Student: The target is a glycosyltransferase family 2 protein from the Acinetobacter calcoaceticus/baumannii complex.

Target sequence: MPKVVMVVVLYNKTLKESSTLQSLLSFTHSLDHLVIVNNGPKNIILDDFFEKLRDKHLKVTLENHLQNKPLSWIYNALIEGDDADYYVLFDDDTIINAEYEKHLFETLNDIDIEFPKIYARVEHIQHFPMVNNKLLTNSDELENVVSIFSVGSGLILSKNIKNIFIEKFGSVFDPHFAFYVVDSTFFIRLNNLLKQGEKFSFSSRTYL

Starting minibinder: SYGVEPDPNEMIEAIELVYKETNFTAETTAIVLNRFLRYKGLDFRITYKLDKKKKEYIFTLRDIKTGKEYVLRLKVKEKQ

This is the structural model for those sequences.
């Protein structure tokens, strides 16, 4: 069984108000480590909901960073803080479906990156990922990948990705960017490695 | 929620970074970043226009709620 660690970043909500954390209570599998990061503005104290998460998953931690810590720092700390097989990133407002859970725990063997298909909330129109400058609608169309552009939420990263990015760049996420460019710079870094001839295994078999 | 308070200046940086560091056209840059804004529920809109005389794209980030605009001029990229 692969070792899986996840970070969920909360802003301006309680634990129980997070669709992401509610989804994690419904999991049939256990994460090796769930890191909950509260970026404020209010402090979060451990409560009954937190204890339910602790009963579900092997290790659960809560960090309060009320000064709105840069997302790149939060993501890098997760990745650098655990020796895991896979690292998973989430915002606080995502419903994680059973197909995502199944892929994460049962079907990721030898995959370096899973990037979910991302749908608009209301229209259910797919917006990401862009692969080779086209919207990727068919999971089997991942041949000859030279560029990927998507969002960071729901991204699953292998230890191999971690090791290569740290070797090449010093970190997976560029610590100079706090906000919108965090996701973009990850994909820009990835695309530069692809241009240089690096080979990675990709999947896009989940959706959010 | 994105986990960080929205900052229009960082969105301006995102436009510059994505345009300069990808092979995206100005059109594709605006499309994908507008999709990102809609996905995150952020009330901003990106438009662009070409200044043919200066060979620059003029990107405008508009706050939908206030109408405030933030403007970025970028040189047209040379094709590879």
């Amino acid at each position: 069984m692969p070792k899986v660690v996840m970070v969920v970043v909360l802003y301006n909500k309680t634990l129980k108000e997070s669709s992401t954390l509610q989804s994690l209570l419904s999991f049939t599998h256990s994460l090796d480590h769930l890191v909950i990061v509260n970026n404020g503005p209010k402090n979060i104290i451990l409560d009954d909901f937190f204890e339910k998460l602790r009963d579900k998953h092997l290790k659960v931690t809560l960090e309060n960073h009320l000064q709105n810590k840069p997302l790149s720092w939060i993501y890098n700390a997760l990745i650098e803080g655990d020796d895991a097989d896979y690292y998973v990133l989430f915002d606080d407002d995502t419903i994680i479906n059973a197909e995502y859970e199944k892929h994460l725990f049962e079907t990721l063997n030898d995959i370096d990156i899973e990037f979910p298909k991302i749908y608009a909330r209301v229209e259910h129109i797919q917006h990401f990922p862009m692969v080779n400058n086209k919207l990727l609608t068919n999971s089997d169309e991942l041949e000859n990948v030279v560029s990927i552009f998507s969002v960071g939420s729901g991204l699953i990263l292998s230890k191999n990705i971690k090791n290569i990015f740290i070797e090449k760049f010093g970190s997976v996420f560029d610590p100079h960017f706090a906000f919108y460019v965090v996701d973009s710079t990850f994909f820009i870094r990835l695309n530069n490695l692809l241009k240089q001839g690096e080979k990675f295994s990709f999947s896009s078999r989940t959706y959010l | 929620s994105y986990g960080v308070e929205p900052d229009p200046n960082e969105m301006i940086e995102a436009i510059e970074l994505v345009y300069k560091e990808t092979n995206f056209t100005a059109e594709t840059t605006a499309i994908v970043l507008n999709r990102f804004l809609r996905y995150k529920g952020l009330d901003f809109r990106i438009t662009y226009k070409l200044d043919k005389k200066k060979k620059e794209y003029i990107f405008t980030l508009r706050d939908i709620k206030t109408g405030k605009e933030y403007v970025l001029r970028l040189k047209v990229k040379e094709k590879q």

Every structure and binding outcome here is predicted by computation, not measured.

The binder's loop residue Leu42 rests against target Tyr180. Would Leu42Tyr tighten or loosen the grip on the target?

Tutor: Neither, the prediction suggests. Tyrosine also lies against Tyr180, so either large side chain seems able to cover that ring. The starting sequence remains the working design.

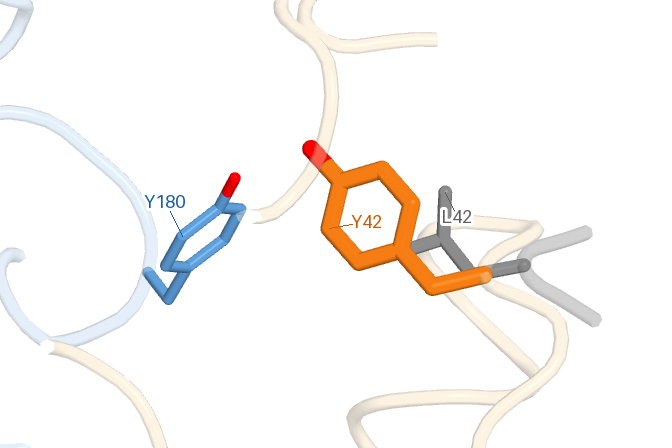
Leu42Tyr beside target Tyr180, with the old side chain gray, the new one orange and the target blue. Only one of the repeated predictions is pictured each time, with dashes for its possible hydrogen bonds; some don't hold up in repeat predictions, and the text doesn't count them.

Student: Lys40, in the binder's second helix, forms a salt bridge with target Asp91. Would you expect Lys40Arg to loosen the hold?

Tutor: No, the predicted hold is about the same. Arginine pairs with both Asp91 and Asp183 on the target, but keeping a positive charge may be all that matters. Lys40 stays.

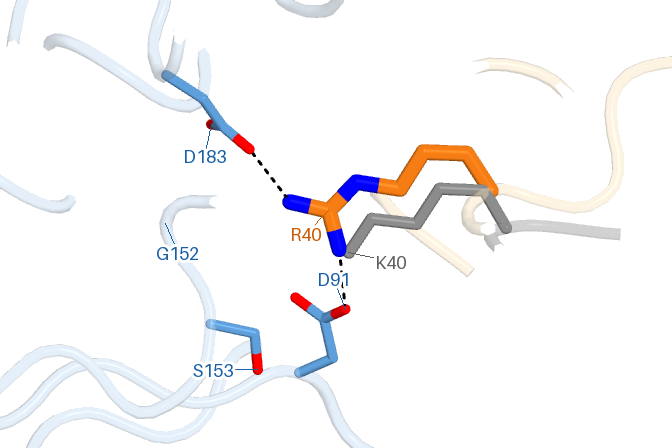
Lys40Arg with target Asp91 and Asp183.

Student: Arg35, on the same helix, touches target His127 and Phe128. True or false: Arg35Leu weakens binding.

Tutor: False, predicted binding becomes stronger. Leucine keeps Phe128 and leaves His127, and the binder shifts, bringing its Pro6 against target Tyr180. A compact nonpolar side chain probably suits the Phe128 ring better than a long charged one. Arg35Leu enters the working design.

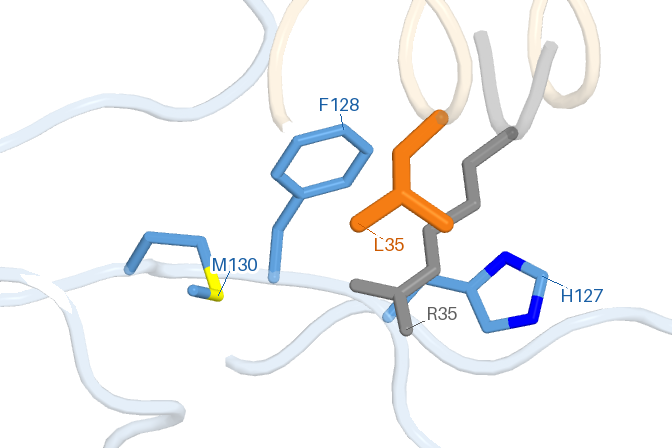
Arg35Leu with target His127, Phe128 and Met130.

Student: Phe36, also in the second helix, now sits among target Phe149, Val151, Tyr180, Val181 and Asp183. Would Phe36Met tighten or loosen the grip?

Tutor: Likely neither, as modelled. Methionine retains only Phe149 and Tyr180, but the binder resettles so that its Met11 and Ala14 also reach Tyr180, which may compensate. Phe36 is kept.

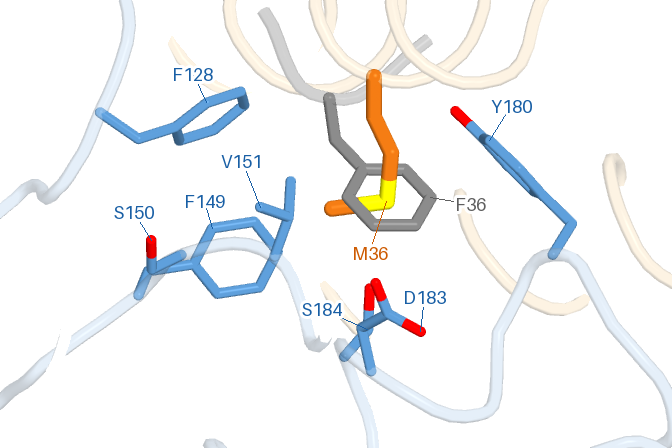
Phe36Met amid target Phe149, Val151, Tyr180 and Asp183.

Student: Thr22, in a binder loop, touches target Asn191. Would you expect Thr22Asp to loosen the hold?

Tutor: Yes, it is predicted to loosen. Aspartate gains a salt bridge with target Lys195, but nearby binder Phe24 loses target Ser147 and Phe149. The new charge pair may not repay that lost packing. Thr22 stays.

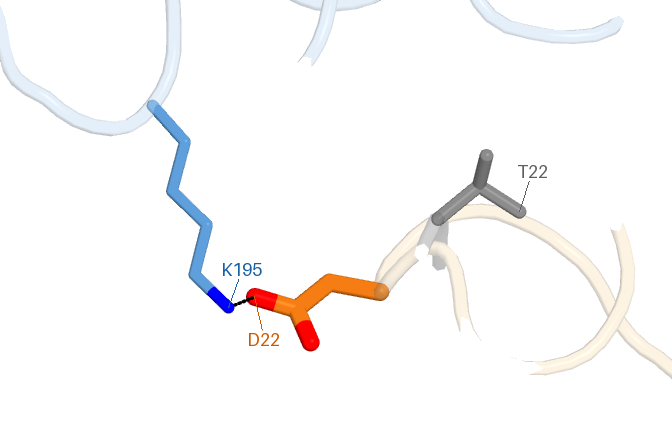
Thr22Asp near target Lys195, with the old binder overlaid on the new pose.

Student: Back to binder Leu42, against target Tyr180. True or false: Leu42Arg makes a weaker binder.

Tutor: True, and far weaker in the prediction. Arginine still meets Tyr180, but binder Tyr2 loses that ring and its hydrogen bonds to target Asn68 and Asp91. Since tyrosine is tolerated at 42, charge seems a likelier problem than size. Leu42 remains.

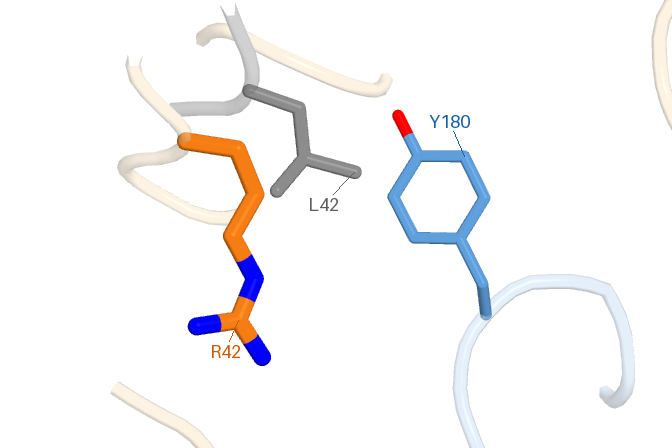
Leu42Arg beside target Tyr180.

Student: Glu10, in the binder's first helix, touches target Phe177 and hydrogen-bonds to the backbone of Ala178. Would Glu10Trp tighten or loosen the grip?

Tutor: Loosen it greatly, by the prediction. Tryptophan spreads over target Ala178, Phe179 and Tyr180, but the hydrogen bond goes, and binder Pro6 loses Tyr180. The bulky ring may disturb how its neighbours fit this target loop. Glu10 is retained.

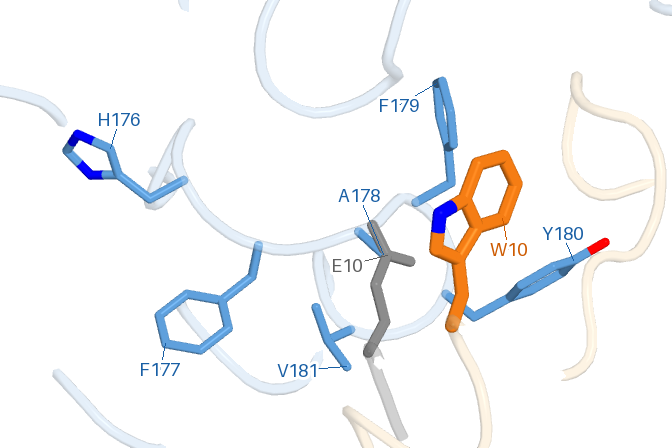
Glu10Trp along the target stretch from His176 to Val181.

Student: Val32, in the binder's second helix, contacts target Met130 and Phe149. Would you expect Val32Pro to loosen the hold?

Tutor: Yes, the computed hold is much looser. This candidate cannot be placed reliably on the target, so its contacts are unknown. Proline lacks the backbone amide hydrogen a helix relies on, and probably distorts this one. The working design is unchanged.

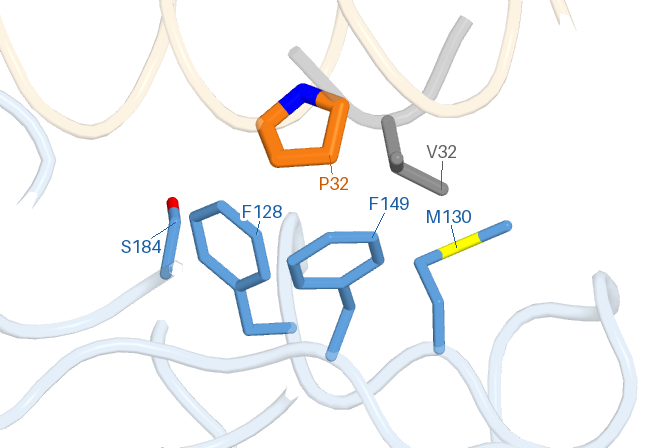
Val32Pro with target Phe128, Met130 and Phe149.

Student: The binder's loop residue Phe24 lies against target Ser147, Phe149 and Asn191. True or false: Phe24Gln weakens binding.

Tutor: True, predicted binding weakens. Glutamine still touches Phe149 and hydrogen-bonds to target Asn133 and Ser147, while binder Glu21 loses target Ile188 and Asn192. Polar groups must give up water to make such bonds, so they may be worth less than the ring's packing. Phe24 stays.

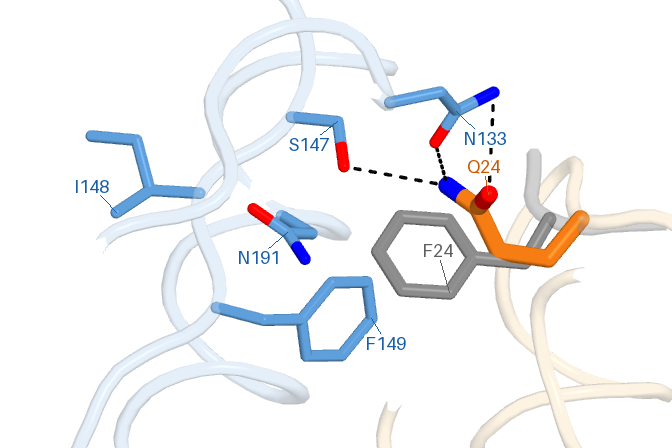
Phe24Gln with target Asn133, Ser147, Phe149 and Asn191.

Student: Binder Leu35 leans on target Phe128. Would Leu35Phe tighten or loosen the grip?

Tutor: It is predicted to loosen it sharply. Phenylalanine touches both His127 and Phe128 on the target, as arginine does. Both reach farther than leucine and both fare worse, suggesting that this spot favors modest size as well as nonpolar character. Leu35 is kept.

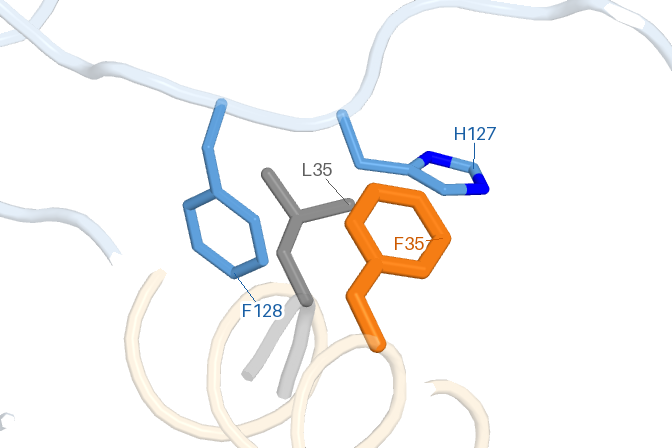
Leu35Phe beside target His127 and Phe128.

Student: Ile64 sits in a binder loop and makes no lasting contact with the target. Would you expect Ile64Leu to loosen the hold?

Tutor: No, the modelled hold tightens. Leucine has no consistent target partner either. Elsewhere, binder Val18 gains target Phe149, and binder Glu21 forms a salt bridge with target Lys195, but the contacts do not explain how position 64 would cause this. Ile64Leu joins Arg35Leu in the working design.

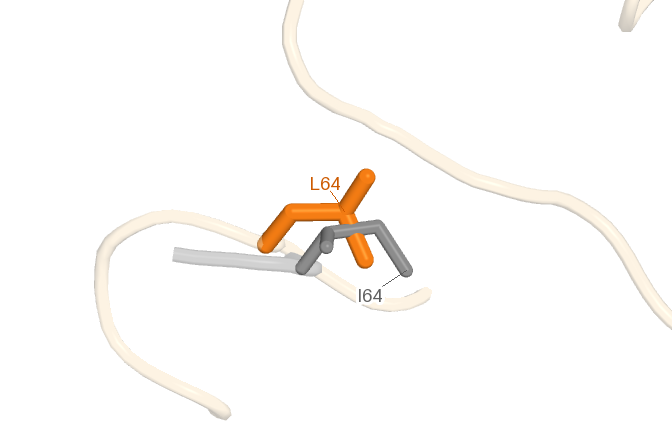
Ile64Leu, with no target residue near enough to draw.

Student: Binder Val32 now touches target Phe128, Met130 and Phe149. True or false: Val32Leu makes a weaker binder.

Tutor: True, this candidate is predicted to be far weaker. Leucine keeps Met130 and Phe149 but loses Phe128, and binder Val18 comes away from Phe149. In these surroundings, the larger side chain may crowd the packing. The working design stays as it is.

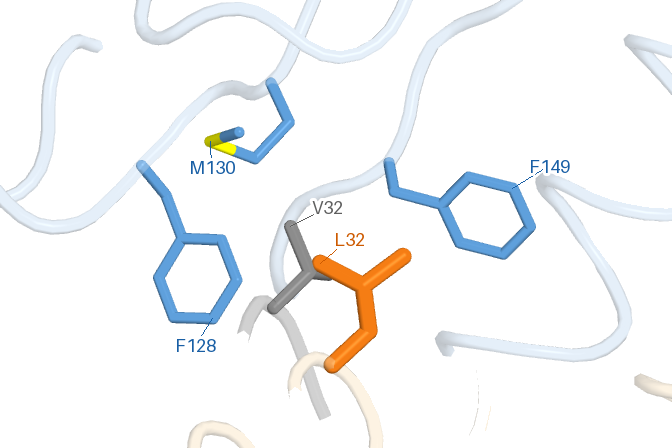
Val32Leu with target Phe128, Met130 and Phe149.

Student: Pro6, in the binder's opening loop, rests on target Tyr180. Would Pro6Ala tighten or loosen the grip?

Tutor: Loosen it a great deal, as computed. Alanine still touches Tyr180, but the binder shifts, its Val4 loses a backbone hydrogen bond to that residue, and its Tyr2 loses the bond to target Asp91. Proline's rigidity probably holds this loop in a useful shape. Pro6 remains.

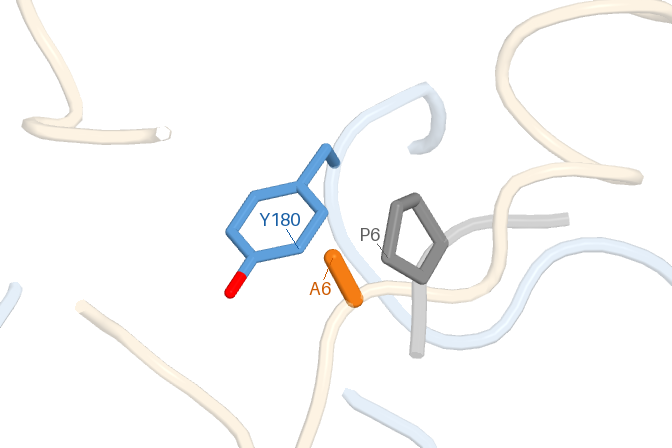
Pro6Ala beside target Tyr180.

Student: Tyr39, in the binder's second helix, contacts target Ile118 and Val151 and hydrogen-bonds to Ser153. Would you expect Tyr39Arg to loosen the hold?

Tutor: Yes, the predicted hold loosens. Arginine keeps only Val151. A flexible charged chain is probably a poor replacement for a ring that covers nonpolar residues and presents a hydroxyl. Tyr39 stays.

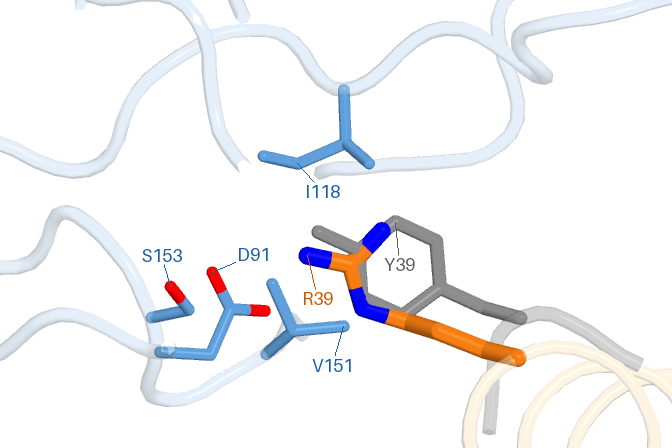
Tyr39Arg with target Asp91, Ile118, Val151 and Ser153.

Student: Val18, in the binder's first helix, touches target Phe149 and Ile188, while binder Val32 touches target Phe128, Met130 and Phe149. True or false: Val18Ala and Val32Leu together weaken binding.

Tutor: False, predicted binding becomes far stronger. Ala18 keeps only Ile188, Leu32 lies against Met130 and Phe149, and binder Ala14 and Leu17 reach target Val181 and Phe177, respectively. Val32Leu alone fares far worse on the same working design, so Val18Ala makes the difference when leucine is present, perhaps by freeing room around Phe149. No candidate shows what Val18Ala does alone. Both substitutions are carried forward.

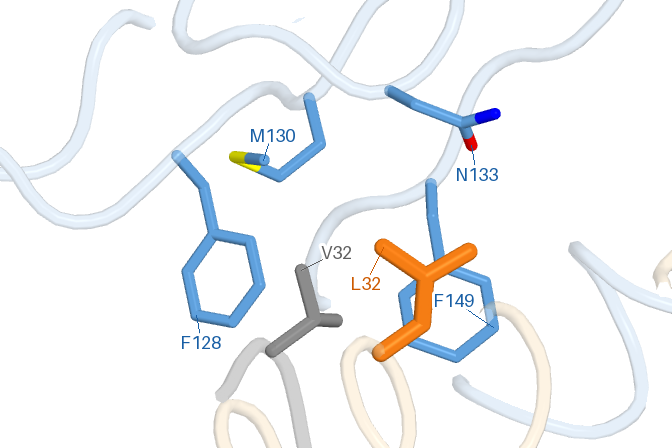
Val32Leu in the paired candidate, with target Phe128, Met130, Asn133 and Phe149.

Student: Which candidate ranks best overall?

Tutor: That one, carrying Val18Ala, Val32Leu, Arg35Leu and Ile64Leu. It ranks far above the start, and its interface is predicted with confidence.

Its sequence: SYGVEPDPNEMIEAIELAYKETNFTAETTAILLNLFLRYKGLDFRITYKLDKKKKEYIFTLRDLKTGKEYVLRLKVKEKQ

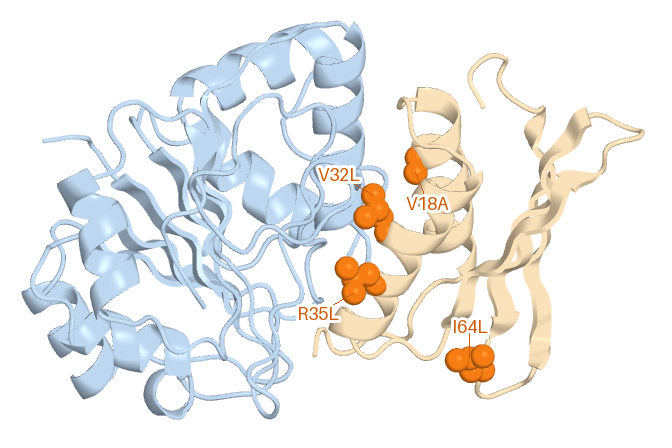
The whole final complex, with the target pale blue, the binder pale orange and side chains that differ from the start as orange spheres.

Student: So what does this target want from a binder?

Tutor: The predictions favor well-fitted nonpolar packing on target Phe128, Met130, Phe149 and Val151, supplied by the binder's second helix. That means leucine at 35 over arginine or phenylalanine, phenylalanine or methionine at 36, and tyrosine at 39. Leucine at 32 is favored with alanine at 18, but not with valine there, so those sizes are best chosen together.

Around the target loop from Phe177 to Val181, they favor a rigid proline at binder position 6, a hydrogen-bonding glutamate at 10 and an uncharged leucine or tyrosine at 42. Binder Tyr2 and Val4 also contact this loop, though neither is varied. Lysine or arginine at 40 suits the nearby target aspartates, while binder Thr22 and Phe24 lie against target Asn191. Leucine is preferred at 64, for unclear reasons.

They disfavor proline within the second helix, tryptophan at 10, arginine at 39 or 42, and giving up packing for new polar contacts at 22 or 24.